Designing a minibinder against a Ferrithrix thermotolerans protein-tyrosine-phosphatase

A binder at this site has to cover nonpolar surface while sitting among charged groups that are costly to strip of water. The target, a protein-tyrosine-phosphatase from Ferrithrix thermotolerans, presents a proline-rich stretch and a neighboring helix in which leucines lie close to both acidic and basic side chains. The binder is a helical protein of 67 residues. All structures and binding effects described here are computed predictions, not measurements.

Target sequence: MKKVADLKIAVVCAGNICRSPMAEAILKDEINKRGLTWEVASRGTGSWHQGDGADPRAIETLKRHRLDASYHRAQRFSDDDFSVFDWILVMDKENLEALRSRAKNPDMVSKIHLYLELAGSKGPLREVPDPYFGGTDNFEAVFQLLRRYTPDLIDRILAQE

Starting binder: MIVEFFKDLFNNYDDKEAIRLYKNHPKYKEYYEKGGFALLIMVLLLFDENGELEPGVTEEDIKKLFQ

Co-folded model of the target and the binder:
Amino acid sequence: MKKVADLKIAVVCAGNICRSPMAEAILKDEINKRGLTWEVASRGTGSWHQGDGADPRAIETLKRHRLDASYHRAQRFSDDDFSVFDWILVMDKENLEALRSRAKNPDMVSKIHLYLELAGSKGPLREVPDPYFGGTDNFEAVFQLLRRYTPDLIDRILAQE
Amino acid sequence: MIVEFFKDLFNNYDDKEAIRLYKNHPKYKEYYEKGGFALLIMVLLLFDENGELEPGVTEEDIKKLFQ
Repeated sequence: MKKVADLKIAVVCAGNICRSPMAEAILKDEINKRGLTWEVASRGTGSWHQGDGADPRAIETLKRHRLDASYHRAQRFSDDDFSVFDWILVMDKENLEALRSRAKNPDMVSKIHLYLELAGSKGPLREVPDPYFGGTDNFEAVFQLLRRYTPDLIDRILAQE
Repeated sequence: MIVEFFKDLFNNYDDKEAIRLYKNHPKYKEYYEKGGFALLIMVLLLFDENGELEPGVTEEDIKKLFQ
């Protein structure tokens, strides 16, 4: 039986260069502040950025908030990742459907959650929009959205474990 | 009036419909043209879990985000 102290969490967006590296950094920071020892990684539903670093705008946004993603290298979510991670947290409904179409059984499906919906967000704030085609304001908005709900996300995971 | 518009978006629509209504609104589409989805997110973050504006936030505070 996996203990709460040993949880492994994947955060997933499409390209793994914008939203999910930002969510990873924010989630790691909050986990650390709480004294938790969970592992966090991020993945993409696609492979077109495989091996790339995080988008410079994501790195810059995180740095303004004293967070770091300079280590990041984009990696597609593999079928083996369903076995590796206890929680698989996706940014939007397209990510959700992409992973659900690859899940081979109900146990795998049960691991996949919308990040903000699991956190208890409602209405139009249940998905994290893709900032890629916008400017730095879009990245800041995504950062603020993720930071607002990440403490609630952790609380919800703890309540279920 | 602007408060009630964003309050309606927050409480009654998903993101796709909220963006569509905002982007095409006969009056408020000019705010979308200025701030896009980024300012929409920032405005909607002013609402609490019950769908009410956070205490102390006024209509003028919302309008200032678009200046």

Each mutant is made from the baseline, the best design so far, and compared with it. All changes are in the binder.

F37M replaces Phe37, which projects from the binder's fourth helix onto target Pro129 and Asn138. In the prediction, the mutant seems to bind about as strongly as the baseline, and it is not kept. Met37 makes no lasting contact with the target, so the contacts do not explain why losing the ring is tolerated.

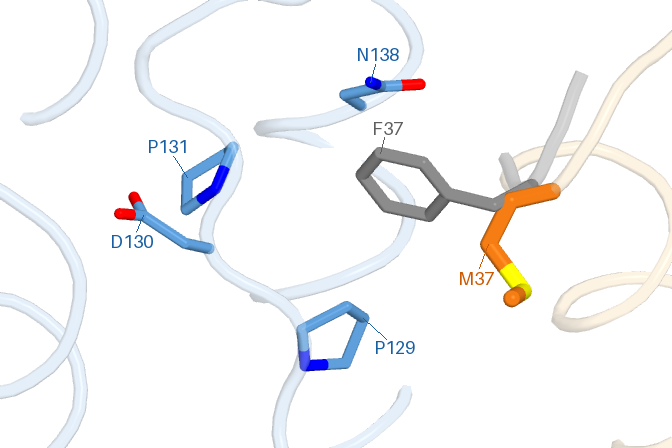
F37M, with the old side chain in gray, the new one in orange, and target Pro129, Asp130, Pro131 and Asn138 in blue. In every panel, a dashed line is a polar contact in that particular model; the text counts only contacts that most of the models share.

F10Y adds a hydroxyl to Phe10, a first-helix residue that rests against target Leu125. The computed binding call is a gain, and F10Y enters the baseline. Tyr10 keeps the leucine contact and also reaches target Lys122, which suggests that the hydroxyl extends the ring toward a polar neighbor without spoiling its nonpolar fit.

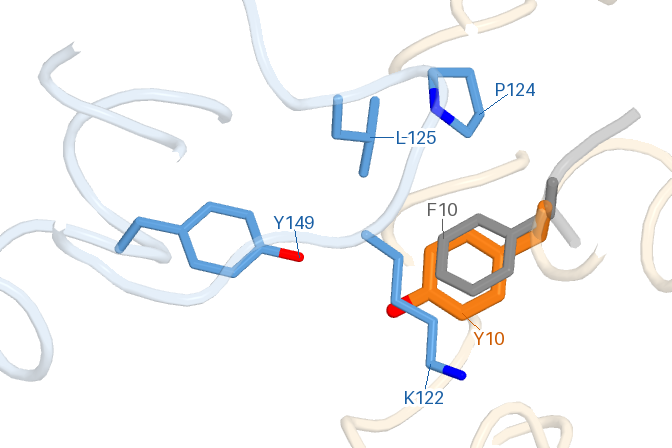
F10Y beside target Lys122, Pro124, Leu125 and Tyr149.

N11Q lengthens binder Asn11, which only grazes target Lys122. The mutant is predicted to bind worse, so Asn11 stays. Gln11 finds no stable partner on the target, and the shorter amide may be better placed to meet the lysine.

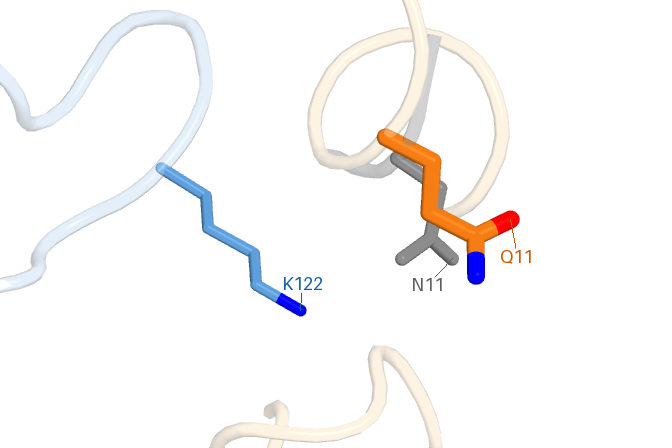
N11Q beside target Lys122.

I41L alters Ile41, which lies in the fourth helix against target Pro129, Ala141 and Leu145. As modelled, the mutant seems to bind less strongly than the baseline and is dropped. Leu41 touches the same residues, so the contacts alone do not account for the loss. Moving the branch point outward may make the fit to this nonpolar patch less snug.

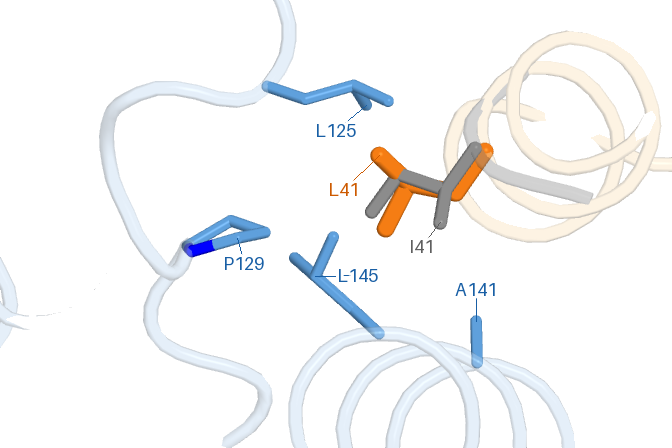
I41L among target Leu125, Pro129, Ala141 and Leu145.

N50A trims Asn50, a binder loop residue with no persistent target contact. The predicted call is no change in binding, and the baseline stands. Ala50 is also out of contact. Elsewhere, binder Asp15 meets target Glu127, the binder's Ala38 backbone hydrogen-bonds to target Asn138, and binder Asp48 pairs with target Arg148, while binder Tyr10 leaves target Lys122 and Leu125. These shifts may cancel out.

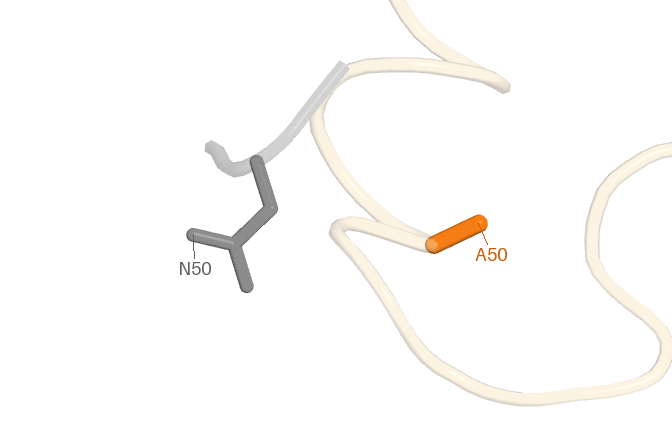
N50A, with the old binder laid onto the new pose and no target residue near enough to draw.

A38G removes the methyl group of Ala38, a fourth-helix residue lying against target Asp137 and Asn138. The mutant is expected to bind about equally well and is not adopted. Gly38 makes a backbone hydrogen bond to target Asn138, which may make up for the lost packing.

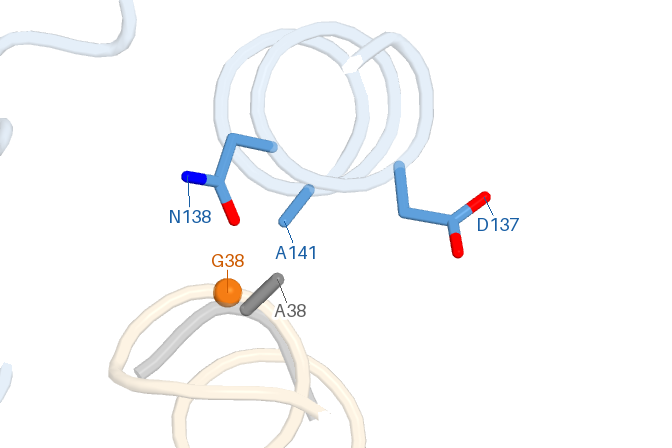
A38G beside target Asp137, Asn138 and Ala141.

Y10M puts a flexible chain in place of binder Tyr10, which spans target Lys122 and Leu125. Modelled binding seems weaker than the baseline's, and the tyrosine remains. Met10 touches only Leu125, as phenylalanine did, supporting the idea that reaching both target residues helps.

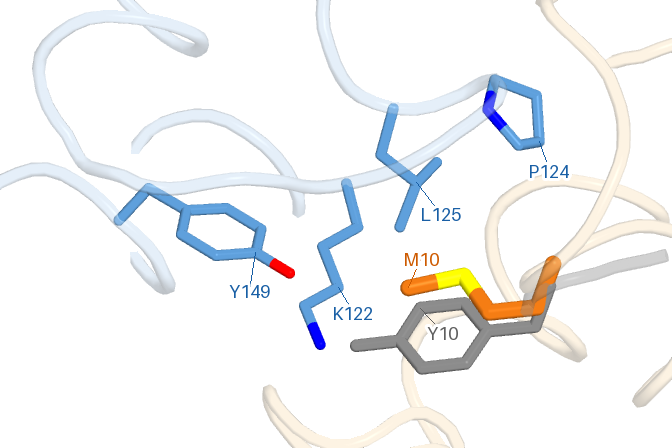
Y10M beside target Lys122, Pro124, Leu125 and Tyr149.

A38L enlarges binder Ala38 where it meets target Asp137 and Asn138. The computed call is a large loss of binding, and the change is discarded. No reliable bound arrangement emerges, so there are no new contacts to read. Since glycine and alanine both fit, the likely cause is too little room for leucine against the target helix.

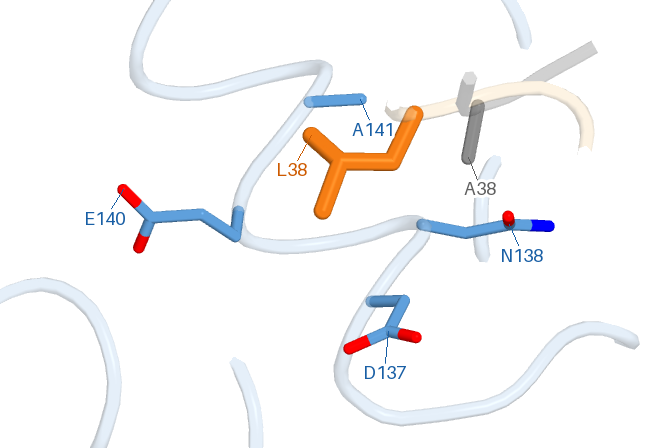
A38L beside target Asp137, Asn138, Glu140 and Ala141.

L39P replaces Leu39, a fourth-helix residue that does not regularly touch the target. The mutant is predicted to bind far better and becomes the baseline. Pro39 stays off the target too, but binder Asp15 now contacts target Glu127, binder Lys16 forms a salt bridge with that glutamate, and binder Asp14 brings a like charge near it. Binder Ala38 loses its packing against target Asn138. Proline restricts the backbone and is often accommodated near the start of a helix, so it may help by adjusting how the binder presents its helices. The contacts alone do not explain so large a gain.

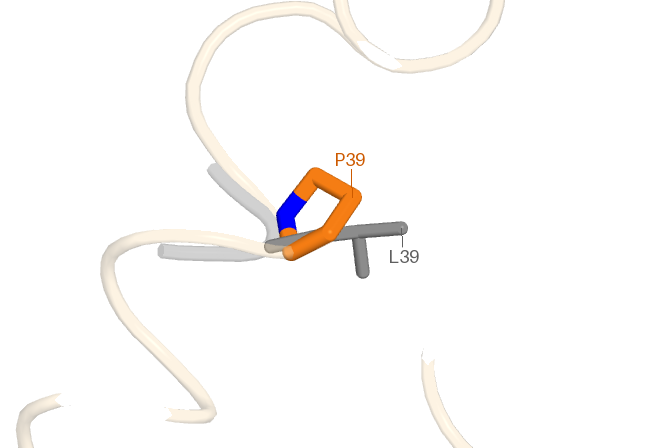
L39P, with no target residue near enough to draw.

Y10W widens the ring of binder Tyr10, still seated on target Lys122 and Leu125. In the model, the mutant seems to bind less strongly, and it is set aside. Trp10 keeps target Lys122 but trades Leu125 for Pro124, while binder Leu45 picks up target Leu125. The larger ring apparently cannot sit where tyrosine does.

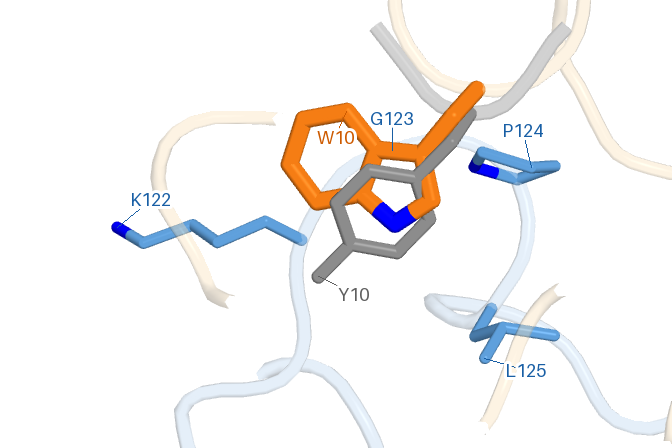
Y10W beside target Lys122, Gly123, Pro124 and Leu125.

F37L changes binder Phe37, which in the current baseline covers target Pro129, Asp130, Pro131, Asn138 and Val142 and makes a backbone hydrogen bond to Asn138. The predicted binding call is a large loss, so Phe37 is retained. Leu37 keeps only Pro129 and the hydrogen bond. Binder Gly35 and Ala38 gain contacts with target Asn138, but binder Tyr10 leaves target Leu125, and binder Asp14 and Lys16 move away from target Glu127. A branched side chain may fit this proline-lined surface poorly compared with a flat ring or a flexible methionine. Methionine was tolerated in an earlier baseline, however, where the ring had less contact to lose.

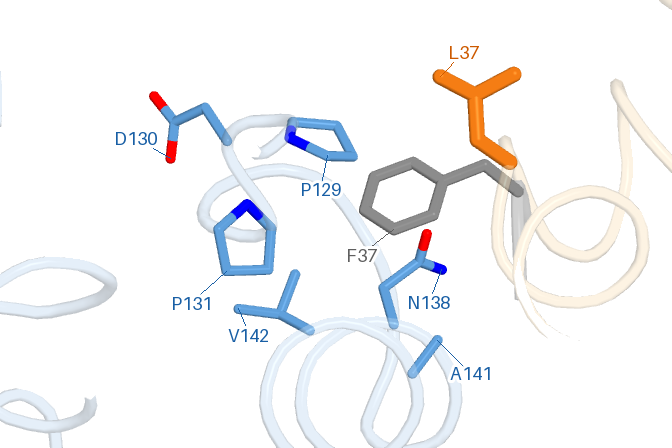
F37L among target Pro129, Asp130, Pro131, Asn138, Ala141 and Val142.

D15E/G35V alters the binder's second and third helices. Asp15 touches target Pro124 and the like-charged Glu127, while Gly35 just brushes target Asp137 and Asn138. The mutant is expected to bind about as well as the baseline, and neither change is kept. Glu15 adds target Pro129 but remains near Glu127, Val35 leans on target Asp137, and binder Lys16 switches its salt bridge from target Glu127 to Glu94. The charge repulsion presumably persists, and the effects of the two changes cannot be separated.

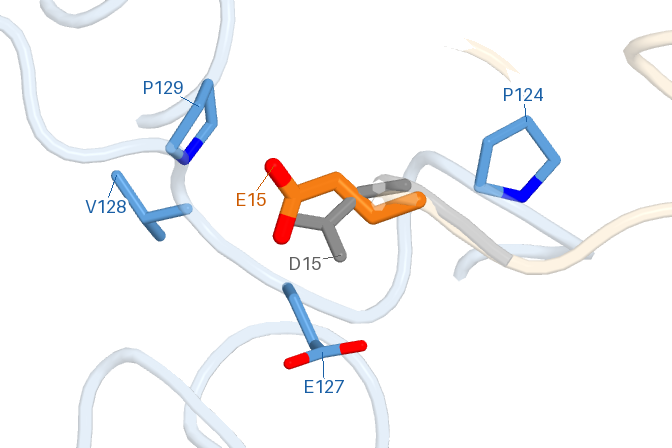
D15E beside target Pro124, Glu127, Val128 and Pro129.

D14E extends Asp14, a binder loop residue whose negative charge lies near target Glu127. Computed binding seems about as strong as before, and the baseline is unchanged. Glu14 contacts target Gly123 and forms a salt bridge with target Arg126. Binder Asp15 leaves target Pro124, gaining a salt bridge to target Lys93 and a backbone hydrogen bond to target Gly123. Exposed ion pairs often barely repay the cost of displacing water, which may be why these bring no net benefit.

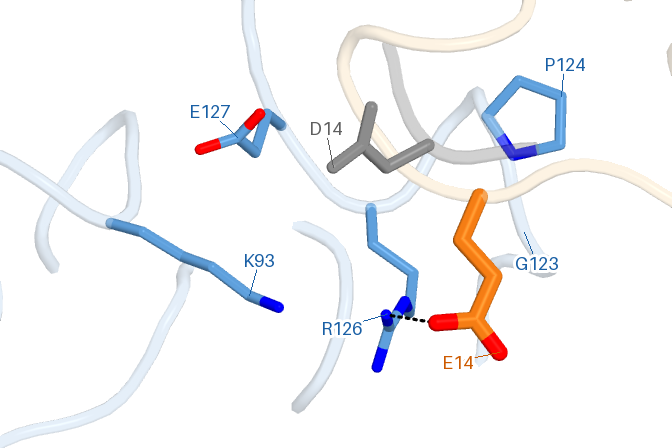
D14E near target Lys93, Gly123, Pro124, Arg126 and Glu127.

L45F puts a ring in place of Leu45, which extends from the fourth helix to target Gln144, Leu145 and Arg148. The modelled binding call is a large loss, and the change is rejected. Phe45 keeps Gln144 and Arg148 but misses the nonpolar Leu145. Binder Tyr10 slides from target Leu125 to Gly123 and Pro124, and binder Asp14 and Lys16 part from target Glu127. The ring may be too bulky to settle in, displacing the binder along the site.

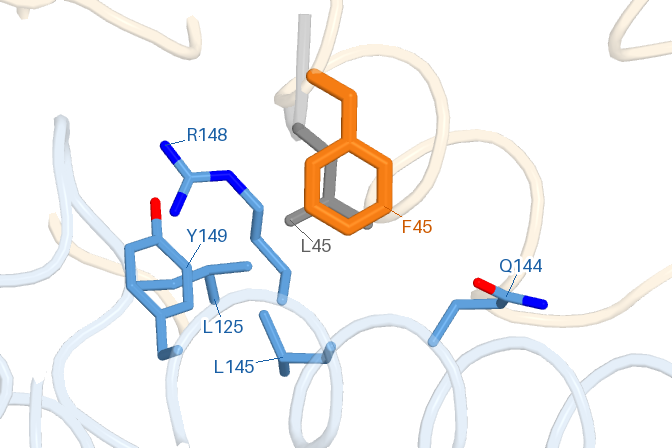
L45F among target Leu125, Gln144, Leu145, Arg148 and Tyr149.

D15S/E54K replaces two binder acids: Asp15, against target Pro124 and Glu127, and the loop residue Glu54, in marginal contact with target Arg148. The mutant is predicted to bind better, and both changes join the baseline. Ser15 holds the same contacts without the negative charge, whereas Lys54 puts a positive charge near the arginine. Binder Asp14 gains a salt bridge with target Lys93, and binder Ile19 reaches target Pro129. Relief of repulsion at Glu127 is a plausible reason, consistent with the lack of gain in the Glu15 mutant, but neither change is tested alone and neither can take the credit.

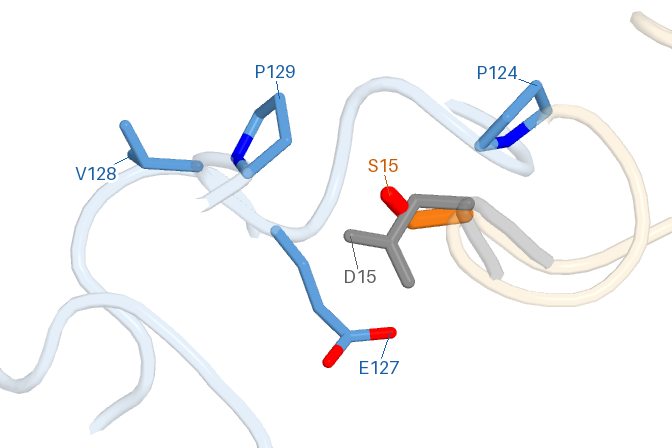
D15S beside target Pro124, Glu127, Val128 and Pro129.

L45K introduces a charge at binder Leu45, which still lies against target Gln144, Leu145 and Arg148. In the prediction, the mutant seems to bind less strongly, so the leucine stays. Lys45 only skims target Leu125, Gln144 and Leu145. Binder Phe37 adds target Ala141 and binder Ile41 shifts from target Pro129 to Leu125, while binder Tyr10 loses Leu125 and binder Ala38 loses a backbone hydrogen bond to target Asn138. Lysine probably suits neither the nonpolar surface nor the nearby arginine, and like phenylalanine it gives up close contact with target Leu145.

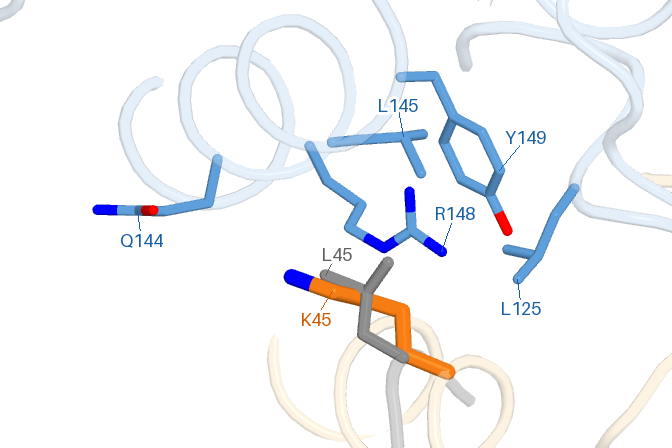
L45K among target Leu125, Gln144, Leu145, Arg148 and Tyr149.

The best design overall is F10Y/D15S/L39P/E54K. It is predicted to bind far better than the starting binder, and its interface is modelled with confidence.

Final binder: MIVEFFKDLYNNYDSKEAIRLYKNHPKYKEYYEKGGFAPLIMVLLLFDENGELKPGVTEEDIKKLFQ

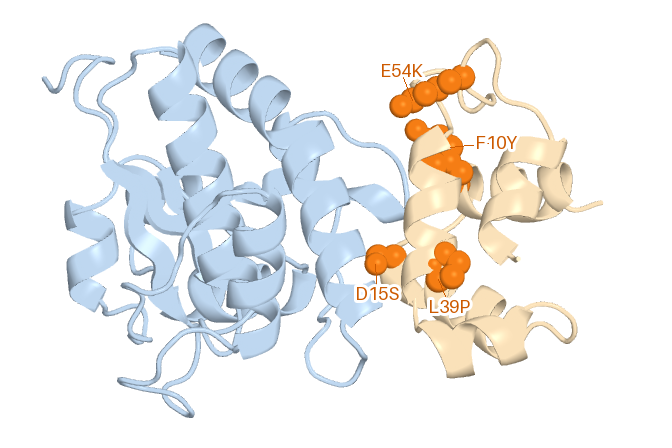
The final complex, with the target in pale blue, the binder in pale orange and the side chains that differ from the start as orange spheres.

The predictions favor a binder whose fourth helix fits closely over the target's nonpolar surface. That means a phenylalanine at binder position 37 across target Pro129, Pro131 and Val142, a small residue at 38 beside target Asp137 and Asn138, isoleucine at 41 over target Ala141 and Leu145, and leucine at 45 against that same Leu145. Proline at binder position 39 is strongly favored, apparently through an indirect effect. In the first helix, Tyr10 is the preferred link between target Lys122 and Leu125, and the short Asn11 hydrogen-bonds to Lys122 in the final model. Binder Ala18 and Leu44 also cover target Pro124, though no alternatives are tested there.

At the charged rim, the predictions favor a neutral Ser15 beside target Glu127, at least in combination with Lys54, with binder Asp14 and Lys16 pairing with target Lys93 and Glu94 respectively. They disfavor bulk at binder position 38, leucine at 37 or 41, phenylalanine or lysine at 45, methionine or tryptophan at 10, and glutamine at 11. On this site, the shape of a side chain appears to matter more to predicted binding than added hydrophobic bulk or extra salt bridges.